The target is a UBC core domain-containing protein from Eubacteriales.

Target sequence: MARKFLKPRALTLTQQEMNLKKTYGELIKSCLISKGELKCIMHLQPSLESQIYTIKITYKYTDKFPKVWLLFPNLEKVKGKYPHHKYEFDSMGHPRLCVYFPGYREWNPTMDIALSFVPWIITWLNTYEYWIITGKWSYDESPRAISRKDL

Starting nanobody, numbered sequentially along the chain: AVQLQASGGGFVQPGGSLRLSCAASGFIFDIFAMGWFRQAPGKEREFVSAILLITGKTYYADSVKGRFTISRDNSKNTVYLQMNSLRAEDTATYYCAAQPGGLPTTPGSYDYWGQGTQVTVSS

All structures and outcomes here are computed predictions, untested by experiment.

## Variant 1: L52D

With L52D in CDR2, the nanobody is predicted to bind worse. L52 only grazes target T23, yet the aspartate variant has no reliable pose. A charge may be poorly tolerated where leucine sits, though so slight a contact explains little. The starting design remains the parent.

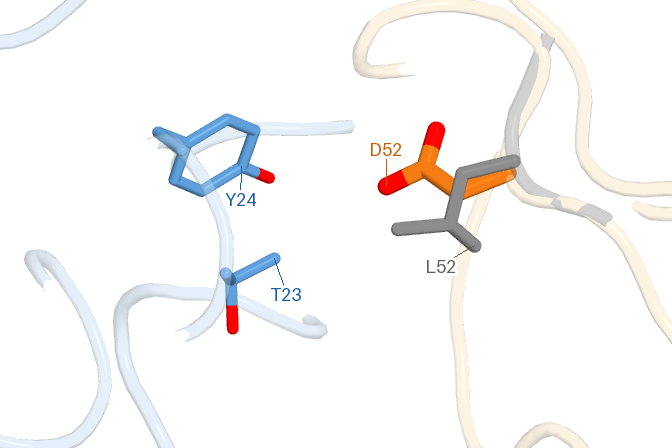
L52D overlaid on the parent's pose, with the old side chain gray, the new one orange, and target T23 and Y24 blue. Each close-up shows one of several predicted models, with close polar atoms joined by dashes; only those that persist from model to model count as bonds in the text.

## Variant 2: F32L

The CDR1 swap F32L is predicted to bind far worse. F32 rests against P119 and I122 in a target helix, and with leucine the binder cannot be placed confidently. Both side chains are hydrophobic, so this patch probably needs the ring's size and flat face. F32 stays.

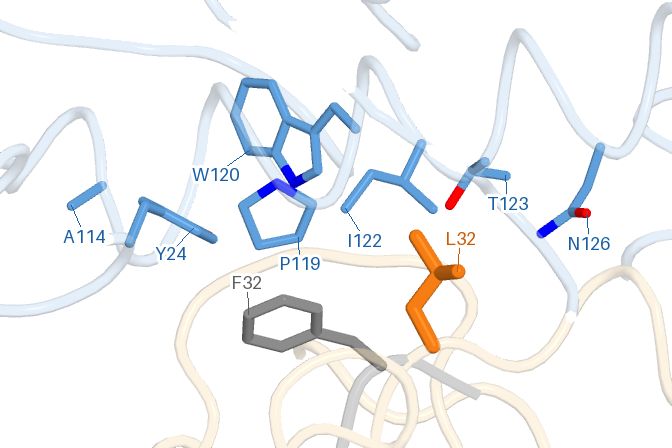
F32L, with target residues including Y24, P119 and I122.

## Variant 3: D111T

D111T, in CDR3, is predicted to bind better. D111 forms a salt bridge with target R144, whereas threonine merely brushes target Y104. The pose shifts, however, and binder F32 gains packing against target L115. The benefit may come from that repositioning more than from threonine itself. This variant becomes the parent.

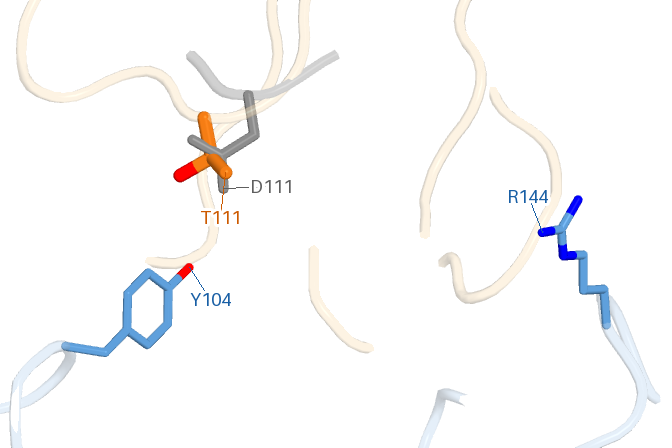
D111T, with target Y104 and R144.

## Variant 4: F32L+I54Q

Combining F32L+I54Q gives a variant predicted to bind far worse, and neither swap is kept. In the parent, F32 contacts target Y24, L115, P119 and I122, while I54 in CDR2 also leans on I122. The variant has no dependable pose. Polar glutamine might weaken this hydrophobic cluster, but F32L is already damaging alone, so the effect of I54Q is unknown.

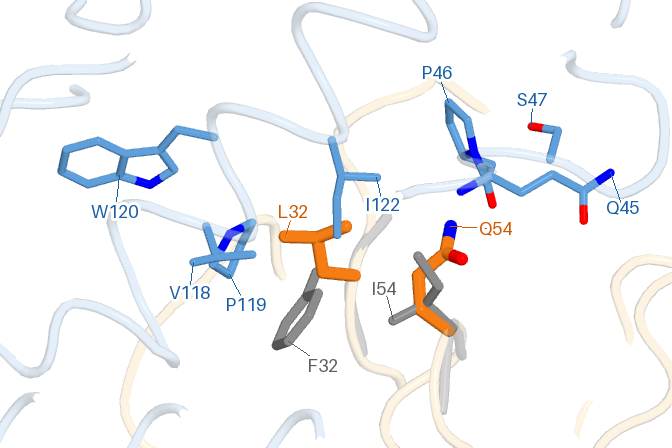
F32L+I54Q overlaid on the parent's pose, with target residues including P46, P119 and I122.

## Variant 5: G102V

G102V in CDR3 makes predicted binding far worse. G102 forms a backbone-to-backbone hydrogen bond with target L115, and the valine variant finds no convincing placement. Glycine allows close approach and unusual backbone angles, either of which a branched side chain could prevent. The parent keeps its glycine.

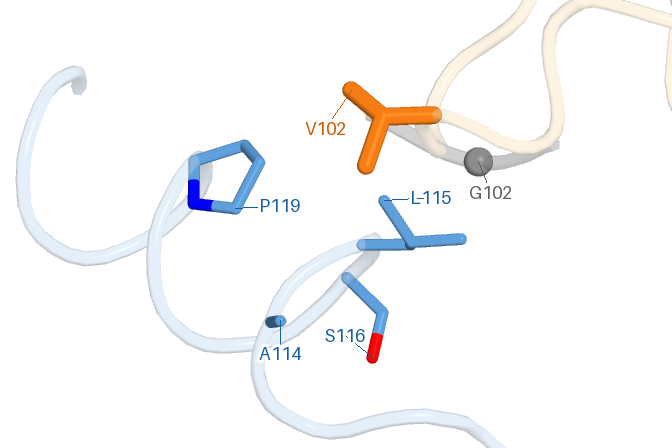
G102V, with target A114, L115, S116 and P119.

## Variant 6: F29H

With F29H in CDR1, the design is predicted to bind better. F29 lies against target N126, Y130 and R148. The smaller, polar histidine keeps only the N126 packing but adds a hydrogen bond to that residue. The binder also shifts, letting its K57 hydrogen-bond to the backbone of target K22 and pack against T23. Either site could contribute to the gain. F29H joins D111T in the new parent.

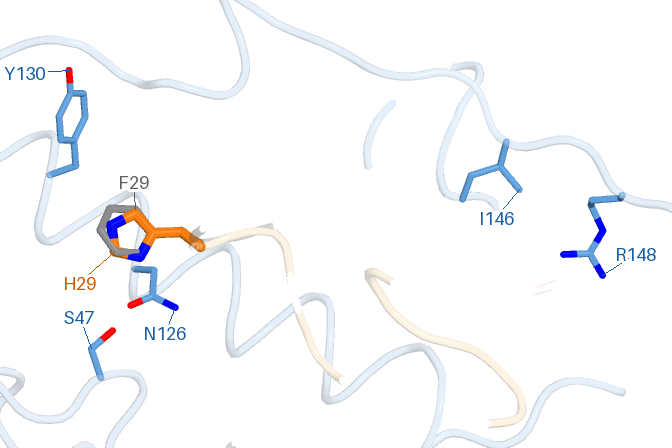
F29H, with target residues including N126, Y130 and R148.

## Variant 7: D30S+K57I

The pair D30S+K57I is predicted to bind far worse and is dropped. D30 in CDR1 only skims target T123 and R144, while K57 in CDR2 engages target K22 and T23. The variant's pose is uncertain. Isoleucine's side chain cannot donate a hydrogen bond as lysine's can, which makes K57I a plausible cause, but this variant does not separate the swaps.

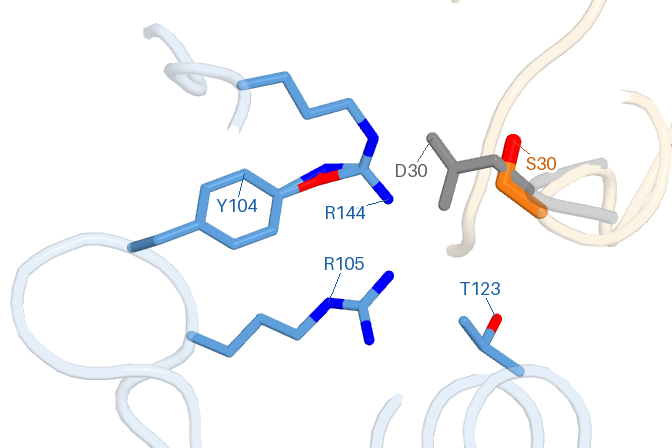
D30S overlaid on the parent's pose, with target Y104, R105, T123 and R144.

## Variant 8: P100A

P100A, in CDR3, is predicted to bind about as well as the parent. Proline lightly touches target P119 and R144, and alanine is just as loosely engaged with P119 and W120. Binder F27 picks up packing against target Y139 without evident benefit. Proline's rigid ring seems dispensable, but the swap is not adopted.

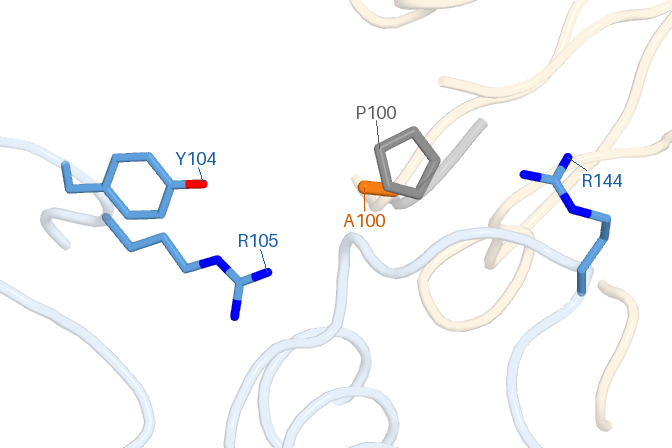
P100A, with target Y104, R105 and R144.

## Variant 9: P100T+T111D

Together, P100T+T111D in CDR3 are predicted to bind better. Position 100 trades faint contacts with target P119 and R144 for faint ones with R105 and P119. Position 111 has no steady target contact before or after, so restoring aspartate does not restore its salt bridge. The contacts do not explain the gain, and neither swap can be credited alone. Both pass into the parent, which retains H29.

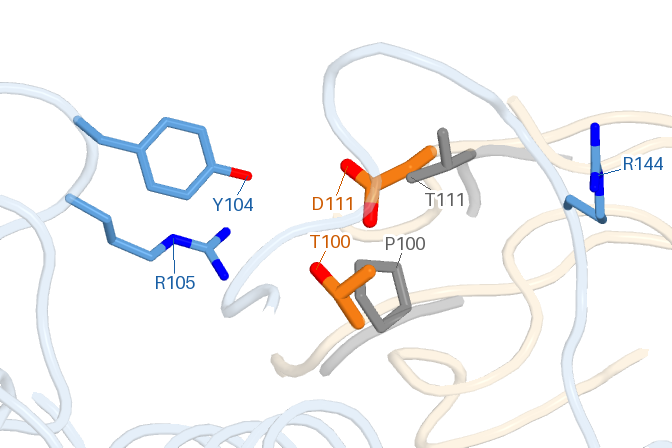
P100T+T111D, with target Y104, R105 and R144.

## Variant 10: D30S

On its own, D30S leaves predicted binding about the same. D30 now hydrogen-bonds to target T123, whereas serine simply packs there. The pose shifts, and binder K57 loses its bond to the backbone of target K22. This points toward K57I as the problem in variant 7, albeit on a different parent, while suggesting that losing that bond is not the whole explanation. D30 is retained.

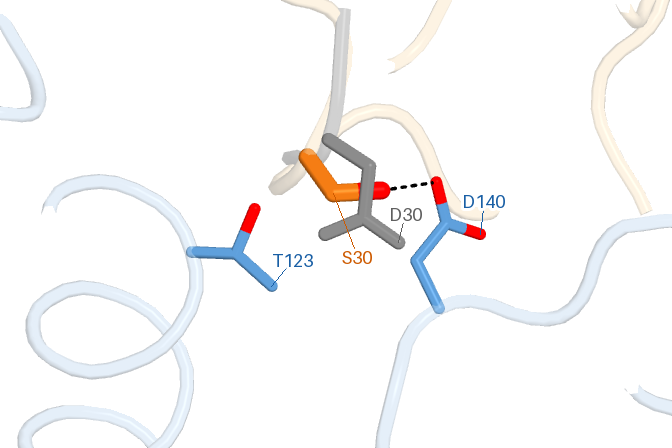
D30S, with target T123 and D140.

## Variant 11: L103D

The CDR3 swap L103D is predicted to bind much like the parent. Leucine and aspartate both make only glancing contact with target L115. Tolerance of such different chemistry suggests that this side chain is largely exposed to solvent. The parent is unchanged.

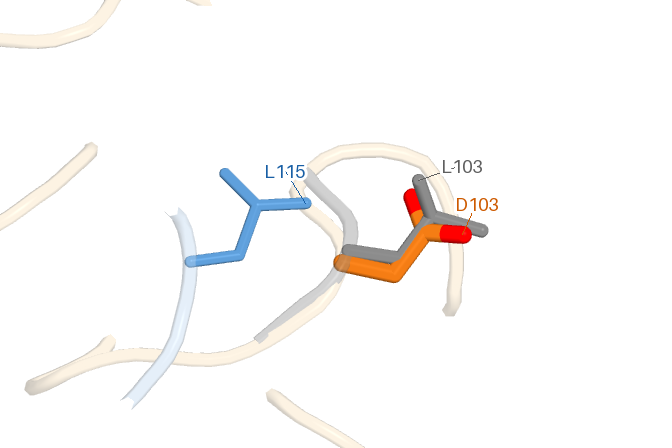
L103D, with target L115.

## Variant 12: H29N

H29N in CDR1 makes little difference to predicted binding. Histidine has a backbone hydrogen bond to target N126 and also packs against it; asparagine keeps the bond without the packing. A ring therefore seems unnecessary, and either polar residue serves. H29 stays in the parent.

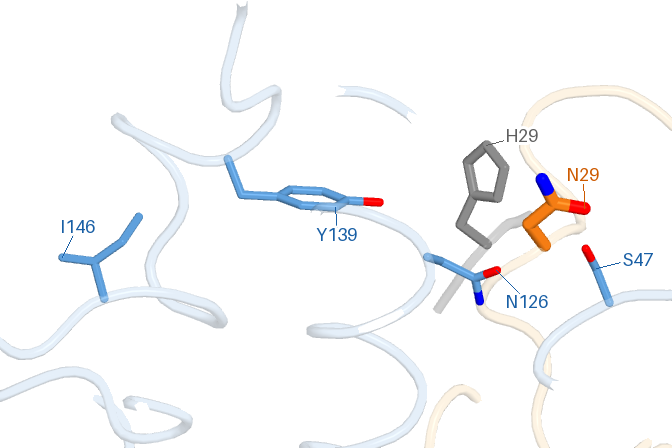
H29N, with target S47, N126, Y139 and I146.

## Variant 13: T100M

With T100M in CDR3, the nanobody is predicted to bind about equally well. Threonine grazes target R105 and P119, and the longer methionine still only brushes P119. As with alanine earlier, the side chain appears to contribute little directly. The parent keeps T100.

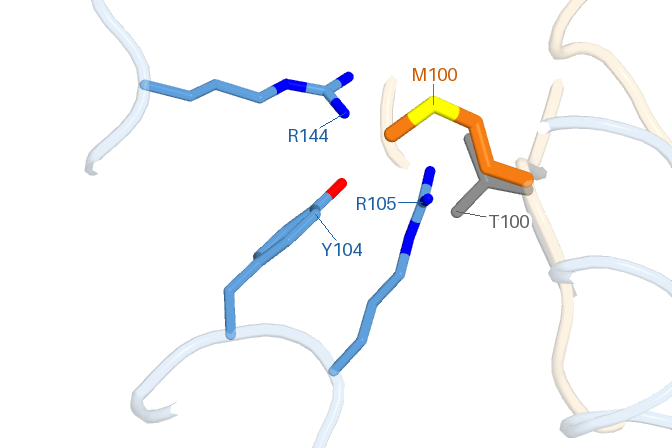
T100M, with target Y104, R105 and R144.

## Variant 14: F32Y+G102R

F32Y+G102R is predicted to bind far worse. The parent's F32 nestles among target Y24, L115, P119 and I122, and its G102 bonds to the L115 backbone. No trustworthy pose emerges for the variant. Tyrosine brings a hydroxyl to a hydrophobic patch, and arginine adds bulk and charge at a close backbone contact. Either could be responsible, and neither is carried forward.

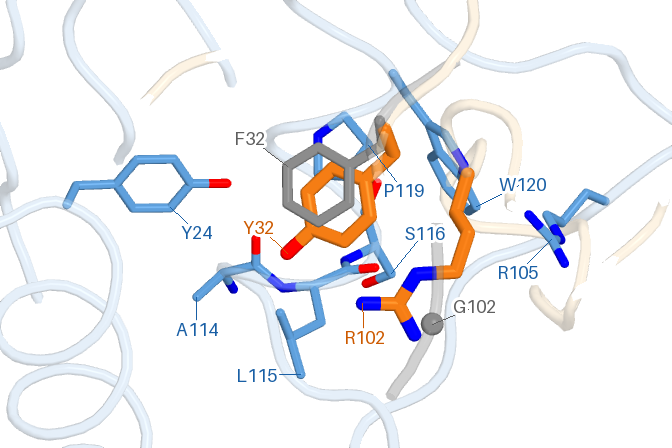
F32Y+G102R overlaid on the parent's pose, with target residues including Y24, L115 and P119.

## Variant 15: G102A

G102A, in CDR3, is predicted to bind far worse and is set aside. Alanine preserves the backbone hydrogen bond with target L115, while binder K57 loses its bond to target K22. That loss is tolerated in variant 10, so the contacts hardly account for the drop. Even a methyl group may crowd the interface or strain the loop.

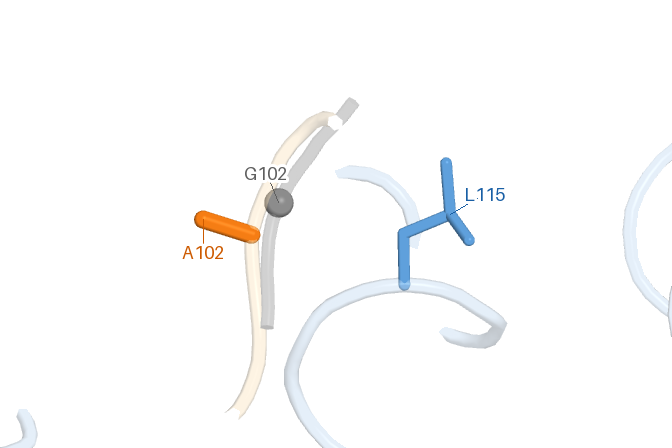
G102A, with target L115.

## Variant 16: G102F

Predicted binding is far worse with G102F. Where glycine pairs with the backbone of target L115, phenylalanine leaves the binder without a credible pose. Alongside the alanine and valine results, this suggests that the position cannot accommodate a side chain, even a hydrophobic one next to a hydrophobic patch. The parent stands.

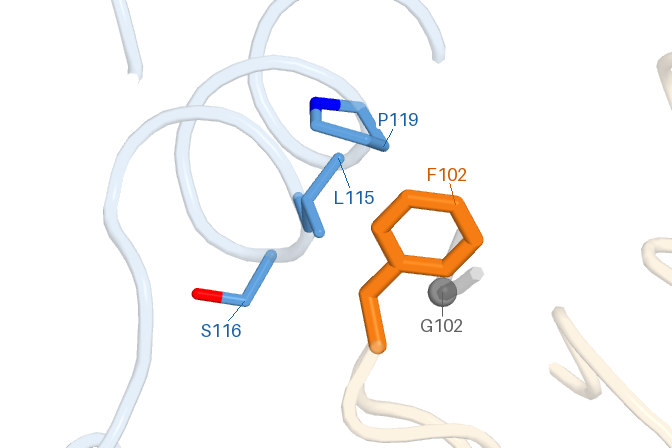
G102F, with target L115, S116 and P119.

## What the target wants from a binder

The best design is variant 9, which differs from the start by F29H+P100T, since position 111 has returned to aspartate. It is predicted to bind far better than the start, with moderate confidence in the modelled interface.

Final sequence: AVQLQASGGGFVQPGGSLRLSCAASGFIHDIFAMGWFRQAPGKEREFVSAILLITGKTYYADSVKGRFTISRDNSKNTVYLQMNSLRAEDTATYYCAAQTGGLPTTPGSYDYWGQGTQVTVSS

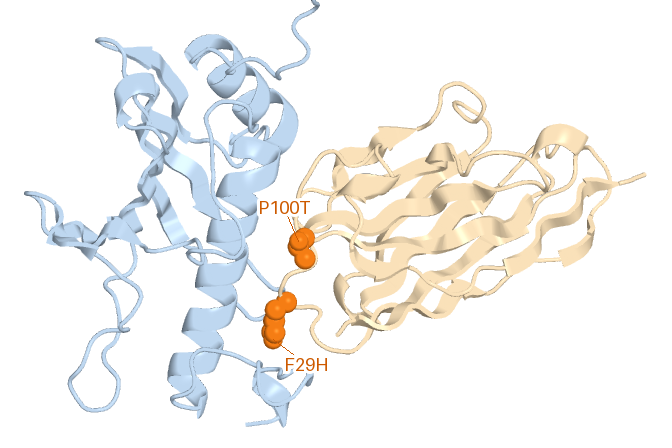
The whole final complex, with the target pale blue, the binder pale orange, and side chains that differ from the start as orange spheres.

Above all, the predictions favor phenylalanine at binder position 32, against target Y24, L115, P119 and I122, and glycine at 102, bonded to the L115 backbone. Around this core, binder I54, T55, N74 and P104 pack against target I122, Y24, L48 and L115, respectively.

At binder position 29, beside target N126, the predictions prefer polar histidine to phenylalanine, and asparagine does about as well as histidine. More tentatively, they favor keeping lysine at 57, next to target K22 and T23. Binder positions 30, 100 and 103 tolerate the swaps tried, and a salt bridge from 111 appears unnecessary. The changes to avoid are leucine at 32, aspartate at 52 and, judging from every replacement tried, any side chain at 102.